User: The target is a TnsA endonuclease N-terminal domain-containing protein from unclassified Candidatus Rokubacteria.

Target sequence: MPKKRPGQQGVEAIQFAHGTESEFARLLTFYGVPWQYEPTTFPLDWDDQGRVIEAFTPDFYLPDQDLYIELTTKEQRLITAKHRKIRKAQALHPDLKIRLLSRKDCLALARKFGWRKGTTDNPRE

Starting antibody Fv, numbered sequentially along each chain: VH: EVQLVQSGAEVKKPGSSVKVSCKASGYTFTGNAIHWVRQAPGQGLEWIGYIRPDSGNTKYAQKFQGRVTLTSDKSTSTAYMELSSLRSEDTAVYYCARGDFISEALDVWGQGTTVTVSS VL: DIQMTQSPSSLSASVGDRVTITCRASEHILFLLSWYQQKPGKVPKLLIYNAILLHEGVPSRFSGSGSGTDFTLTISSLQPEDVATYYCQHNLPTPFTFGQGTRLEIK

Computed backbone of the complex, before any changes:
């Protein structure tokens, strides 16, 4: 049984690991896209005793698209490590649909779409 | 400089197969998907499929399922597209293109390979 | 497969005009959409990714908008070198289909 869908409770009820995740969640909510924050951890590797020694938890799952979203930086070393984890996950789960989104691009999307539709609470001007 | 260089033009008979190569240079070949796209004379772009060279995973457009095979050779940084049971309607320019790792937008294109199917 | 439908199929405009080309997806694709330009006799070239973000080196007169199912490419002031066919493509990880193209000509 998956845990309760966080997008239905509102963005403020979630402890996000990074600030851009909360902005992405606000964008999805504004456009009416159902989302779950970190609902699934994929084990990737095990030791001799069967203990999980590597796992991958994508930032978001979008059930209507059957799609996982992972926010990442554009720094090459971190992108390369993320590639390896995603490829391991896809090898173990061939139907896994996942897309990366850089944190910089996520913020640019949030500003353009959020500004056009009225950003959070705002403003009086 | 990131490049995709494709094999030369081909003239084929109906019912035969064609194999087009796409050699990558200037980046880590296994880091990106290679997509294949065709364009018949005077027509638009048509997506055929992709291969991820690190895993060998492929996806194909429904129209090409069963007739197309995408492969790659990591040791030569080369992707291949083989299309079987050729018909005159398969006459087109065939492109390979690199999918950006983050957006999957096709950010680098090969120069195209003309395949002509005629008796 | 997700179908991408572009409108119009072709258009003519004058240098300096604002040009708008639309693309509609048969399913909700978020912002996962790219725009390409193909000048006569040339290979396609990426203009816009993630619906609204300019690829490096693309002139600022090009812009993208929309999300979900309806998307727009705008050229704010048409230049002679913008004669081309423009294609949209979705980037949801399923077959990455293209729109049928929009041919743009100068009057």
């Amino acid at each position: 049984m998956p845990k309760k869908r966080p997008g239905q409770q509102g963005v403020e009820a979630i402890q996000f690991a990074h600030g851009t995740e909360s902005e992405f969640a606000r964008l999805l909510t504004f456009y009416g896209v159902p989302w779950q924050y970190e609902p699934t951890t994929f084990p990737l590797d095990w030791d001799d005793q069967g203990r999980v020694i590597e796992a991958f938890t994508p930032d978001f799952y979008l059930p209507d698209q059957d799609l996982y979203i992972e926010l990442t930086t554009k720094e090459q070393r971190l992108i390369t490590a993320k590639h390896r984890k995603i490829r391991k996950a896809q090898a173990l789960h061939p139907d896994l649909k996942i897309r990366l989104l850089s944190r910089k691009d996520c913020l640019a999307l949030a500003r353009k779409f959020g500004w056009r539709k009225g950003t959070t609470d705002n403003p009086r001007e | 400089e990131v490049q995709l260089v494709q094999s030369g033009a081909e003239v084929k008979k109906p019912g035969s197969s064609v194999k087009v190569s796409c050699k990558a240079s200037g980046y880590t070949f296994t880091g990106n998907a290679i997509h294949w796209v065709r364009q018949a004379p005077g027509q638009g772009l048509e997506w055929i499929g992709y291969i991820r060279p690190d895993s060998g995973n492929t996806k194909y457009a429904q129209k090409f399922q069963g007739r197309v095979t995408l492969t790659s050779d990591k040791s030569t940084s080369t992707a291949y597209m083989e299309l079987s049971s050729l018909r005159s309607e398969d006459t087109a320019v065939y492109y390979c293109a690199r999918g950006d790792f983050i957006s999957e937008a096709l950010d680098v294109w090969g120069q195209g390979t003309t395949v002509t199917v005629s008796s | 497969d997700i179908q991408m439908t572009q409108s119009p199929s072709s258009l003519s405009a004058s240098v300096g005009d604002r040009v708008t080309i639309t693309c509609r997806a048969s399913e909700h694709i978020l912002f996962l959409l790219s725009w390409y330009q193909q000048k006569p006799g040339k290979v396609p070239k990426l203009l816009i990714y993630n619906a609204i973000l300019l690829h490096e080196g693309v002139p600022s007169r090009f812009s993208g908008s929309g999300s979900g199912t309806d998307f727009t490419l705008t050229i704010s002031s048409l230049q002679p070198e913008d004669v081309a066919t423009y294609y949209c493509q979705h980037n949801l990880p399923t077959p990455f289909t293209f729109g049928q193209g929009t041919r743009l000509e100068i009057k």

All structures and binding outcomes here are computed, not measured.

The first step is H:F101L in CDR-H3, where the phenylalanine rests against target I79, H83 and L100. What happens?

Reply: Predicted affinity is higher, and this becomes the best design so far. The leucine keeps I79 and H83, gives up L100, and hydrogen-bonds to H83 through its backbone. In this pose, a smaller side chain may let the main chain reach the histidine.

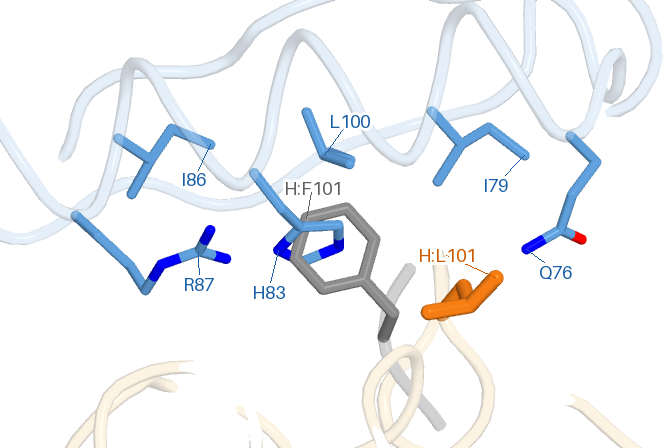
H:F101L, with the old side chain gray, the new one orange, and target residues including I79, H83 and L100 blue. In every panel, a dashed line is a polar contact in that particular model; only those that persist from model to model count as bonds in the text.

User: In CDR-H2, H:D54 lies against target R87 and forms a salt bridge with it. What does H:D54A do?

Reply: It brings a large predicted loss and is dropped. Alanine makes no lasting contact, and L:L30 also loses target Q65. Removing the interaction with R87 and offering nothing in its place probably explains the cost.

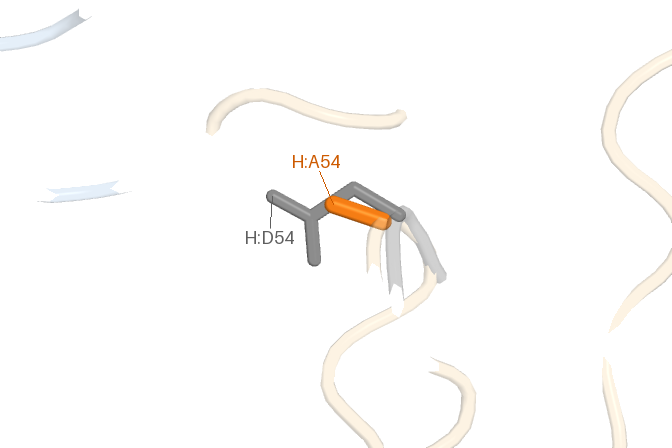
H:D54A, with the old binder superimposed on the new pose.

User: How about H:D54Y+H:I102S? Besides that salt bridge, this changes a CDR-H3 isoleucine that touches target T72, K74, I79, L100, L101 and S102, and whose backbone bonds to R99.

Reply: The pair ranks higher and is carried forward. The pose shifts: H:Y54 lies against R87, K88 and A91, while H:S102 hydrogen-bonds to H83 and pairs backbone to backbone with L100. H:S55 gains A91, and H:N57 reaches P94 and the backbone of Q90. Meanwhile H:L101 loses I79 and its bond to H83, and H:S103 loses its bond to R99. Aromatic packing along the helix plausibly replaces the salt bridge while serine fits close to the strand, but neither mutation can be credited alone.

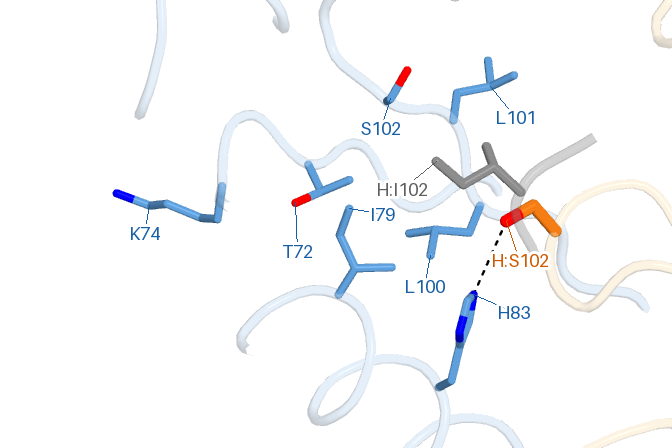
H:I102S among target T72, K74, I79, H83, L100, L101 and S102.

User: Next is H:E104F+L:F31I. H:E104 in CDR-H3 touches target R99, and L:F31 in CDR-L1 sits against F24, L101 and L109.

Reply: This is strongly disfavored by the calculation and is set aside. No reliable pose emerges, so new contacts are unknown. Isoleucine may cover the hydrophobic patch less well than a ring, and losing a negative charge beside R99 could also matter.

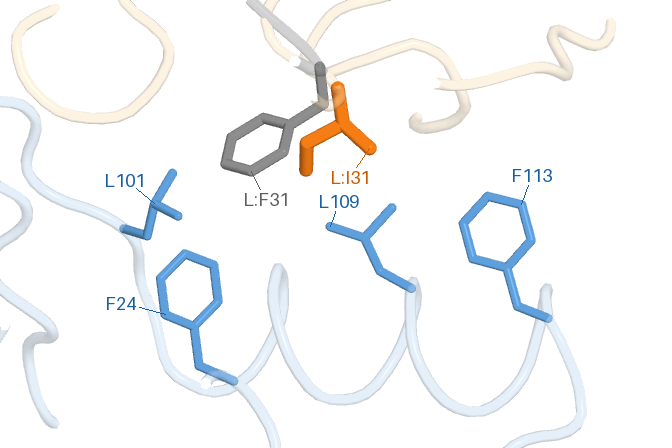
L:F31I with target F24, L101, L109 and F113.

User: What of H:Y54L+H:S102T? The tyrosine spans target R87, K88 and A91, and the serine hydrogen-bonds to H83 and L100.

Reply: Predicted affinity is lower, so tyrosine and serine stay. Leucine reaches only R87, threonine touches L100 without either hydrogen bond, and H:N57 loses its bond to Q90. Leucine may be too small to span the helix, or threonine's extra methyl may crowd the strand.

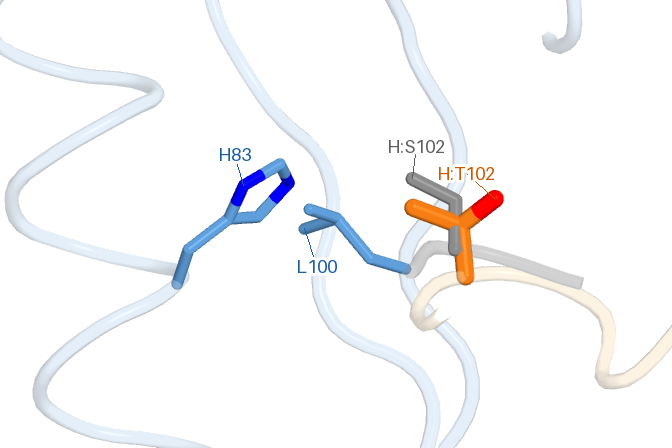
H:S102T beside target H83 and L100.

User: H:R52 in CDR-H2 contacts target Q90, and L:F31 covers F24, L101 and L109. How does H:R52Y+L:F31V fare?

Reply: It ranks far lower and is discarded, with no dependable pose to inspect. Both steps that put a smaller, branched residue at L:31 end this way, which suggests the ring matters, although each includes another mutation.

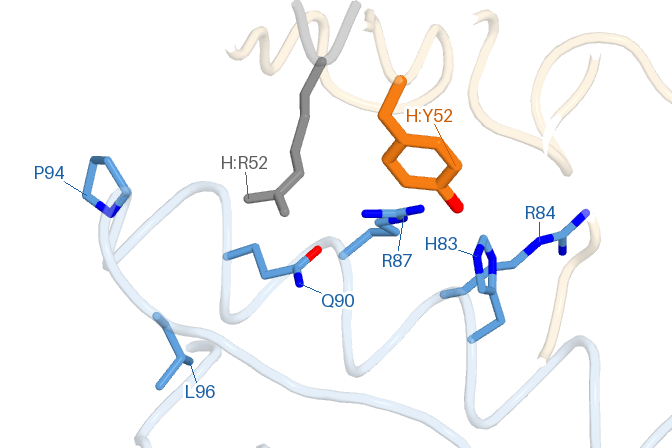
H:R52Y with nearby target residues including R87, Q90 and P94.

User: And L:L53W alone? This CDR-L2 leucine touches target D105.

Reply: The mutation is predicted to be very harmful, so leucine remains. Yet tryptophan touches K104, D105 and A108 and hydrogen-bonds to D105, while L:L30 gains Q65 and L:L32 gains R99. These added contacts do not explain the result.

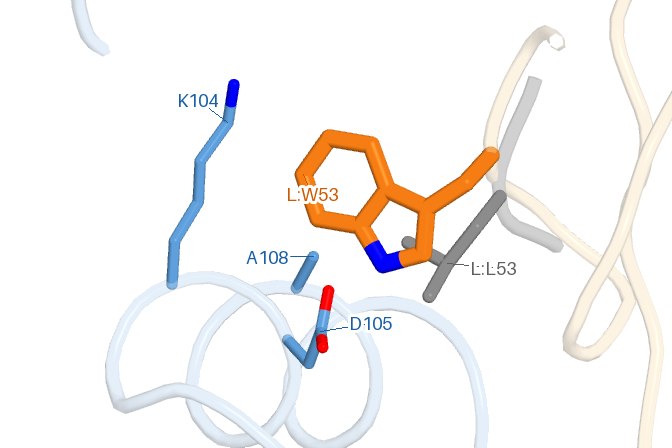
L:L53W beside target K104, D105 and A108.

User: Consider H:G31R+L:L30V. The CDR-H1 glycine grazes target R87, and the CDR-L1 leucine rests on V33.

Reply: Predicted affinity is about the same, and the best design so far stands. The arginine puts a positive charge near the positive R87, and valine contacts Q65 instead of V33. L:P93 gains K97, while H:S102 loses its hydrogen bonds to H83 and L100. The contacts do not make clear why this comes out even.

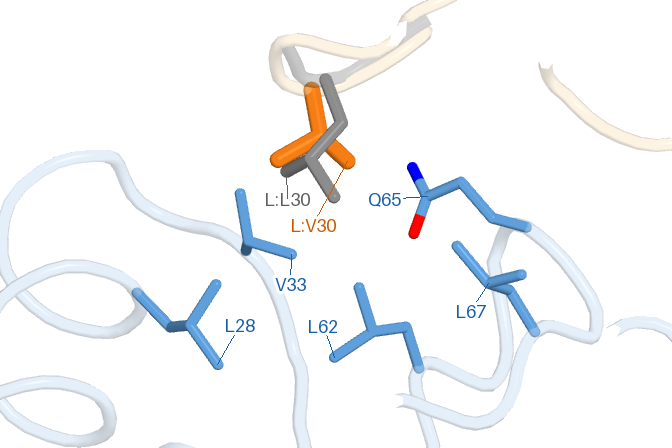
L:L30V with target residues including V33, L62 and Q65.

User: What about H:N57D+L:A51K? H:N57 in CDR-H2 bonds to the backbone of target Q90 and touches P94, while L:A51 in CDR-L2 only brushes F113.

Reply: That is a predicted loss, and neither mutation is kept. Aspartate retains P94 but not the hydrogen bond, lysine merely skims L109 and F113, and the framework residue L:S67 loses F113. Unlike asparagine, aspartate cannot donate a side-chain hydrogen bond to a backbone carbonyl, which may be part of the cost.

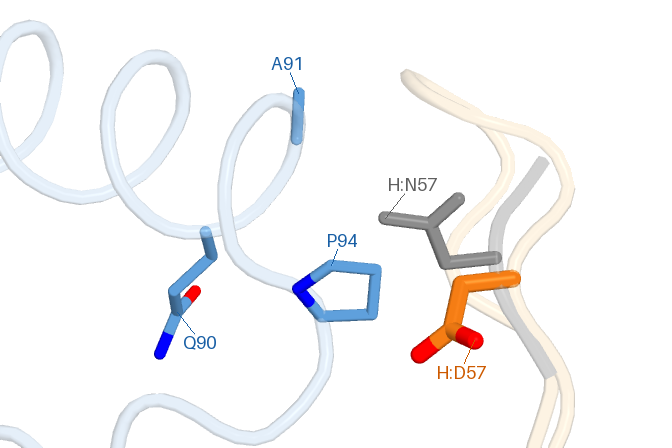
H:N57D near target Q90, A91 and P94.

User: Now take H:L101F+L:N91H+L:P93S+L:F96Y. H:L101 touches target H83. In CDR-L3, L:N91 bonds to R99 through its backbone, L:P93 grazes K97, and L:F96 hardly reaches R99.

Reply: The combination is favored by the calculation and becomes the best design so far. H:F101 nestles against H83, I86, R87 and L100. L:H91 keeps the backbone bond, L:S93 settles against K97, and L:Y96 hydrogen-bonds to R99. H:S102 loses its bond to H83, and L:L92 loses L67 and a backbone bond to R99. The pose has shifted since leucine outranked phenylalanine, so the ring may now fit better. Tyrosine's hydroxyl may also help, but the step isolates neither effect.

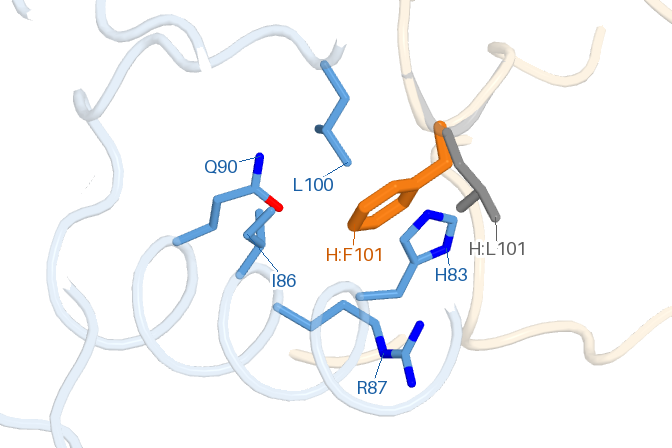
H:L101F among target H83, I86, R87, Q90 and L100.

User: What follows from H:R52Y+L:L30M? The arginine contacts target Q90, and the leucine now touches V33, L62 and Q65.

Reply: Predicted affinity is much lower, and the pair is dropped. Both new residues keep the same partners, so the contacts offer no explanation. H:R52Y appears in two large predicted losses, which casts suspicion on it, though it is never tested alone.

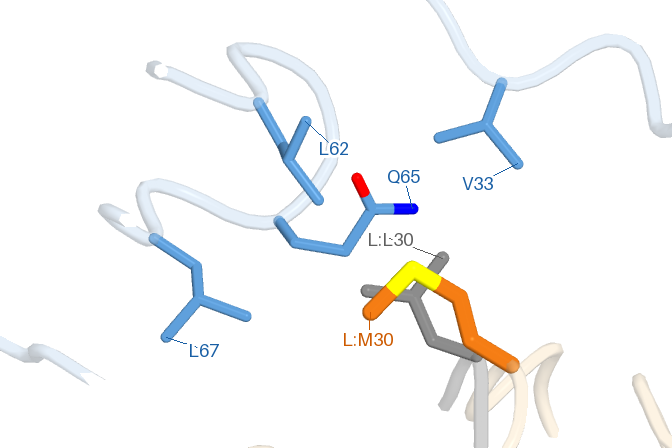
L:L30M with target V33, L62, Q65 and L67.

User: How does H:S102K+H:S103H+L:L32D+L:L92P compare? H:S102 pairs with the backbone of target L100, and H:S103 brushes R99. L:L32 in CDR-L1 lightly meets L67 and R99, and L:L92 in CDR-L3 rests on Q65.

Reply: It ranks far below the best design so far and is not kept. The model cannot place the binder with confidence. Lysine may be too long for the serine's site, or proline may distort CDR-L3, but any of the four mutations could contribute.

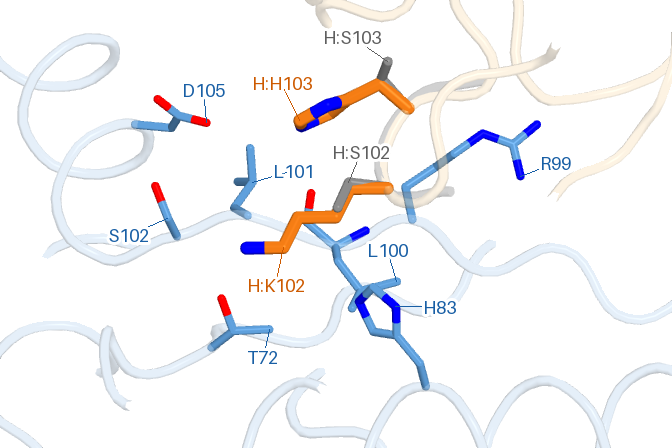
H:S102K+H:S103H overlaid on the earlier design's pose, with target residues including H83, R99 and L100.

User: And H:N57L+H:F101H+L:Y49S+L:L92E? H:N57 engages target Q90 and P94, and H:F101 meets H83, I86, R87 and L100. Framework L:Y49 skims D105, and L:L92 touches Q65.

Reply: The calculation strongly disfavors this set, so it is discarded. Its pose is too uncertain to read. Leucine lacks asparagine's hydrogen-bonding amide and histidine is more polar than phenylalanine, both plausible costs that cannot be separated from the light-chain changes.

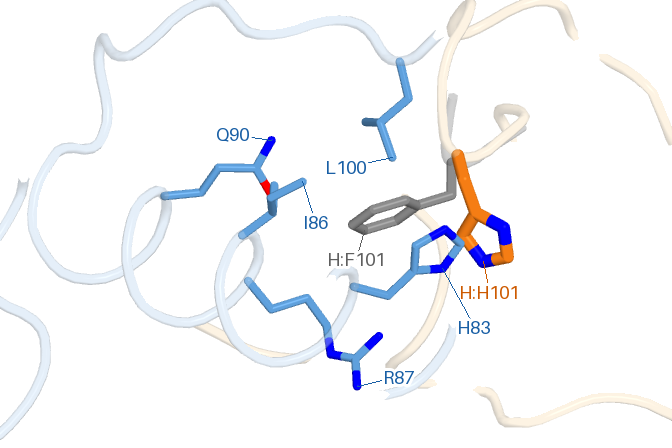
H:F101H overlaid on the earlier design's pose, with target H83, I86, R87, Q90 and L100.

User: H:S103 in CDR-H3 makes only glancing contact with target R99. What does H:S103A change?

Reply: It is predicted to be harmless but brings no clear gain, so serine stays. Alanine grazes R99 too, suggesting that the hydroxyl contributes little here.

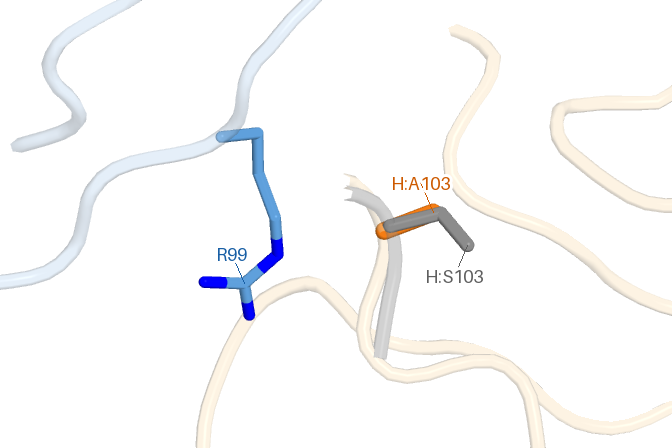
H:S103A beside target R99.

User: What about H:S55T+L:Y96W? The CDR-H2 serine sits against target A91, and the CDR-L3 tyrosine hydrogen-bonds to R99.

Reply: The pair ranks lower and is left out. Threonine keeps A91, but tryptophan scarcely reaches R99. H:Y54 loses A91 and H:N57 loses its bond to Q90, although L:Y49 gains one to D105. The missing tyrosine hydroxyl may be responsible, or threonine may nudge its neighbors off the helix.

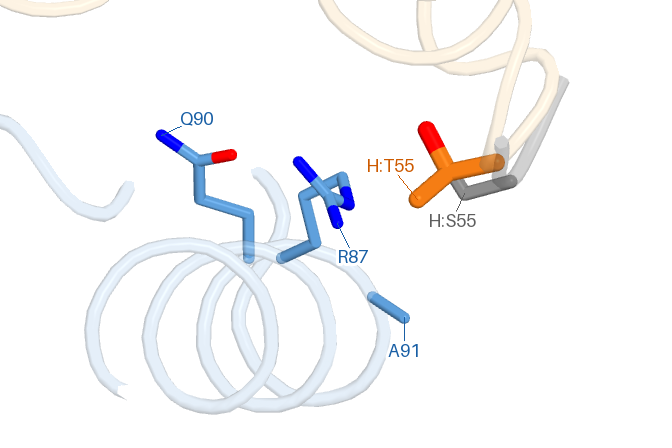
H:S55T near target R87, Q90 and A91.

User: Which design is best overall, and what does this target want from a binder?

Reply: The best carries H:D54Y+H:I102S+L:N91H+L:P93S+L:F96Y, with H:101 back at its original phenylalanine. Its predicted affinity is far higher than the starting design's, and its interface is modelled confidently.

Final sequence: VH: EVQLVQSGAEVKKPGSSVKVSCKASGYTFTGNAIHWVRQAPGQGLEWIGYIRPYSGNTKYAQKFQGRVTLTSDKSTSTAYMELSSLRSEDTAVYYCARGDFSSEALDVWGQGTTVTVSS VL: DIQMTQSPSSLSASVGDRVTITCRASEHILFLLSWYQQKPGKVPKLLIYNAILLHEGVPSRFSGSGSGTDFTLTISSLQPEDVATYYCQHHLSTPYTFGQGTRLEIK

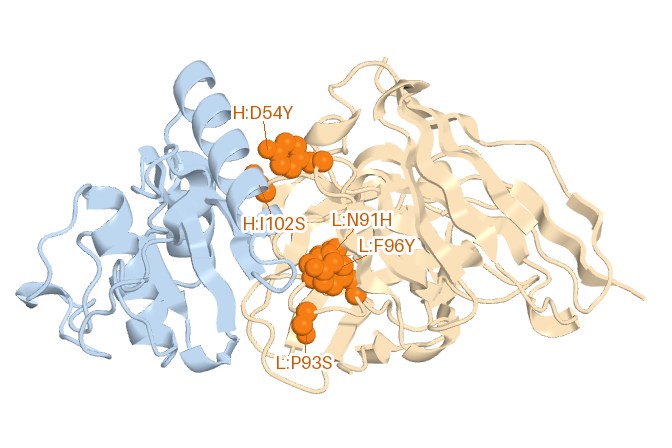
The whole final complex, with the target pale blue, the binder pale orange, and side chains that differ from the start as orange spheres.

On the heavy chain, the predictions favor aromatic rings against the target helix around R87: H:Y54 across R87, K88 and A91 and, in the final pose, H:F101 against H83, I86, R87 and the strand residue L100. Small polar residues accompany them, with H:S55 at A91, H:N57 bonding to the Q90 backbone and H:S102 pairing with the L100 backbone. H:R52 rests on Q90, and H:K59 forms a salt bridge with D95, though no step tests that bridge.

On the light chain, they favor keeping hydrophobic side chains: L:F31 on F24, L101 and L109, L:L30 near V33 and L62, and L:L53 at D105. The untested L:I52 covers L109 and K112. In CDR-L3, the favored design offers R99 hydrogen bonds from L:Y96 and the L:H91 backbone, with L:S93 against K97.

The predictions argue most directly against alanine at H:54 and tryptophan at L:53. Combined mutations also caution against shrinking L:F31, enlarging H:S102, removing the H:N57 amide or putting tyrosine at H:52. Extra contacts alone do not ensure higher predicted affinity.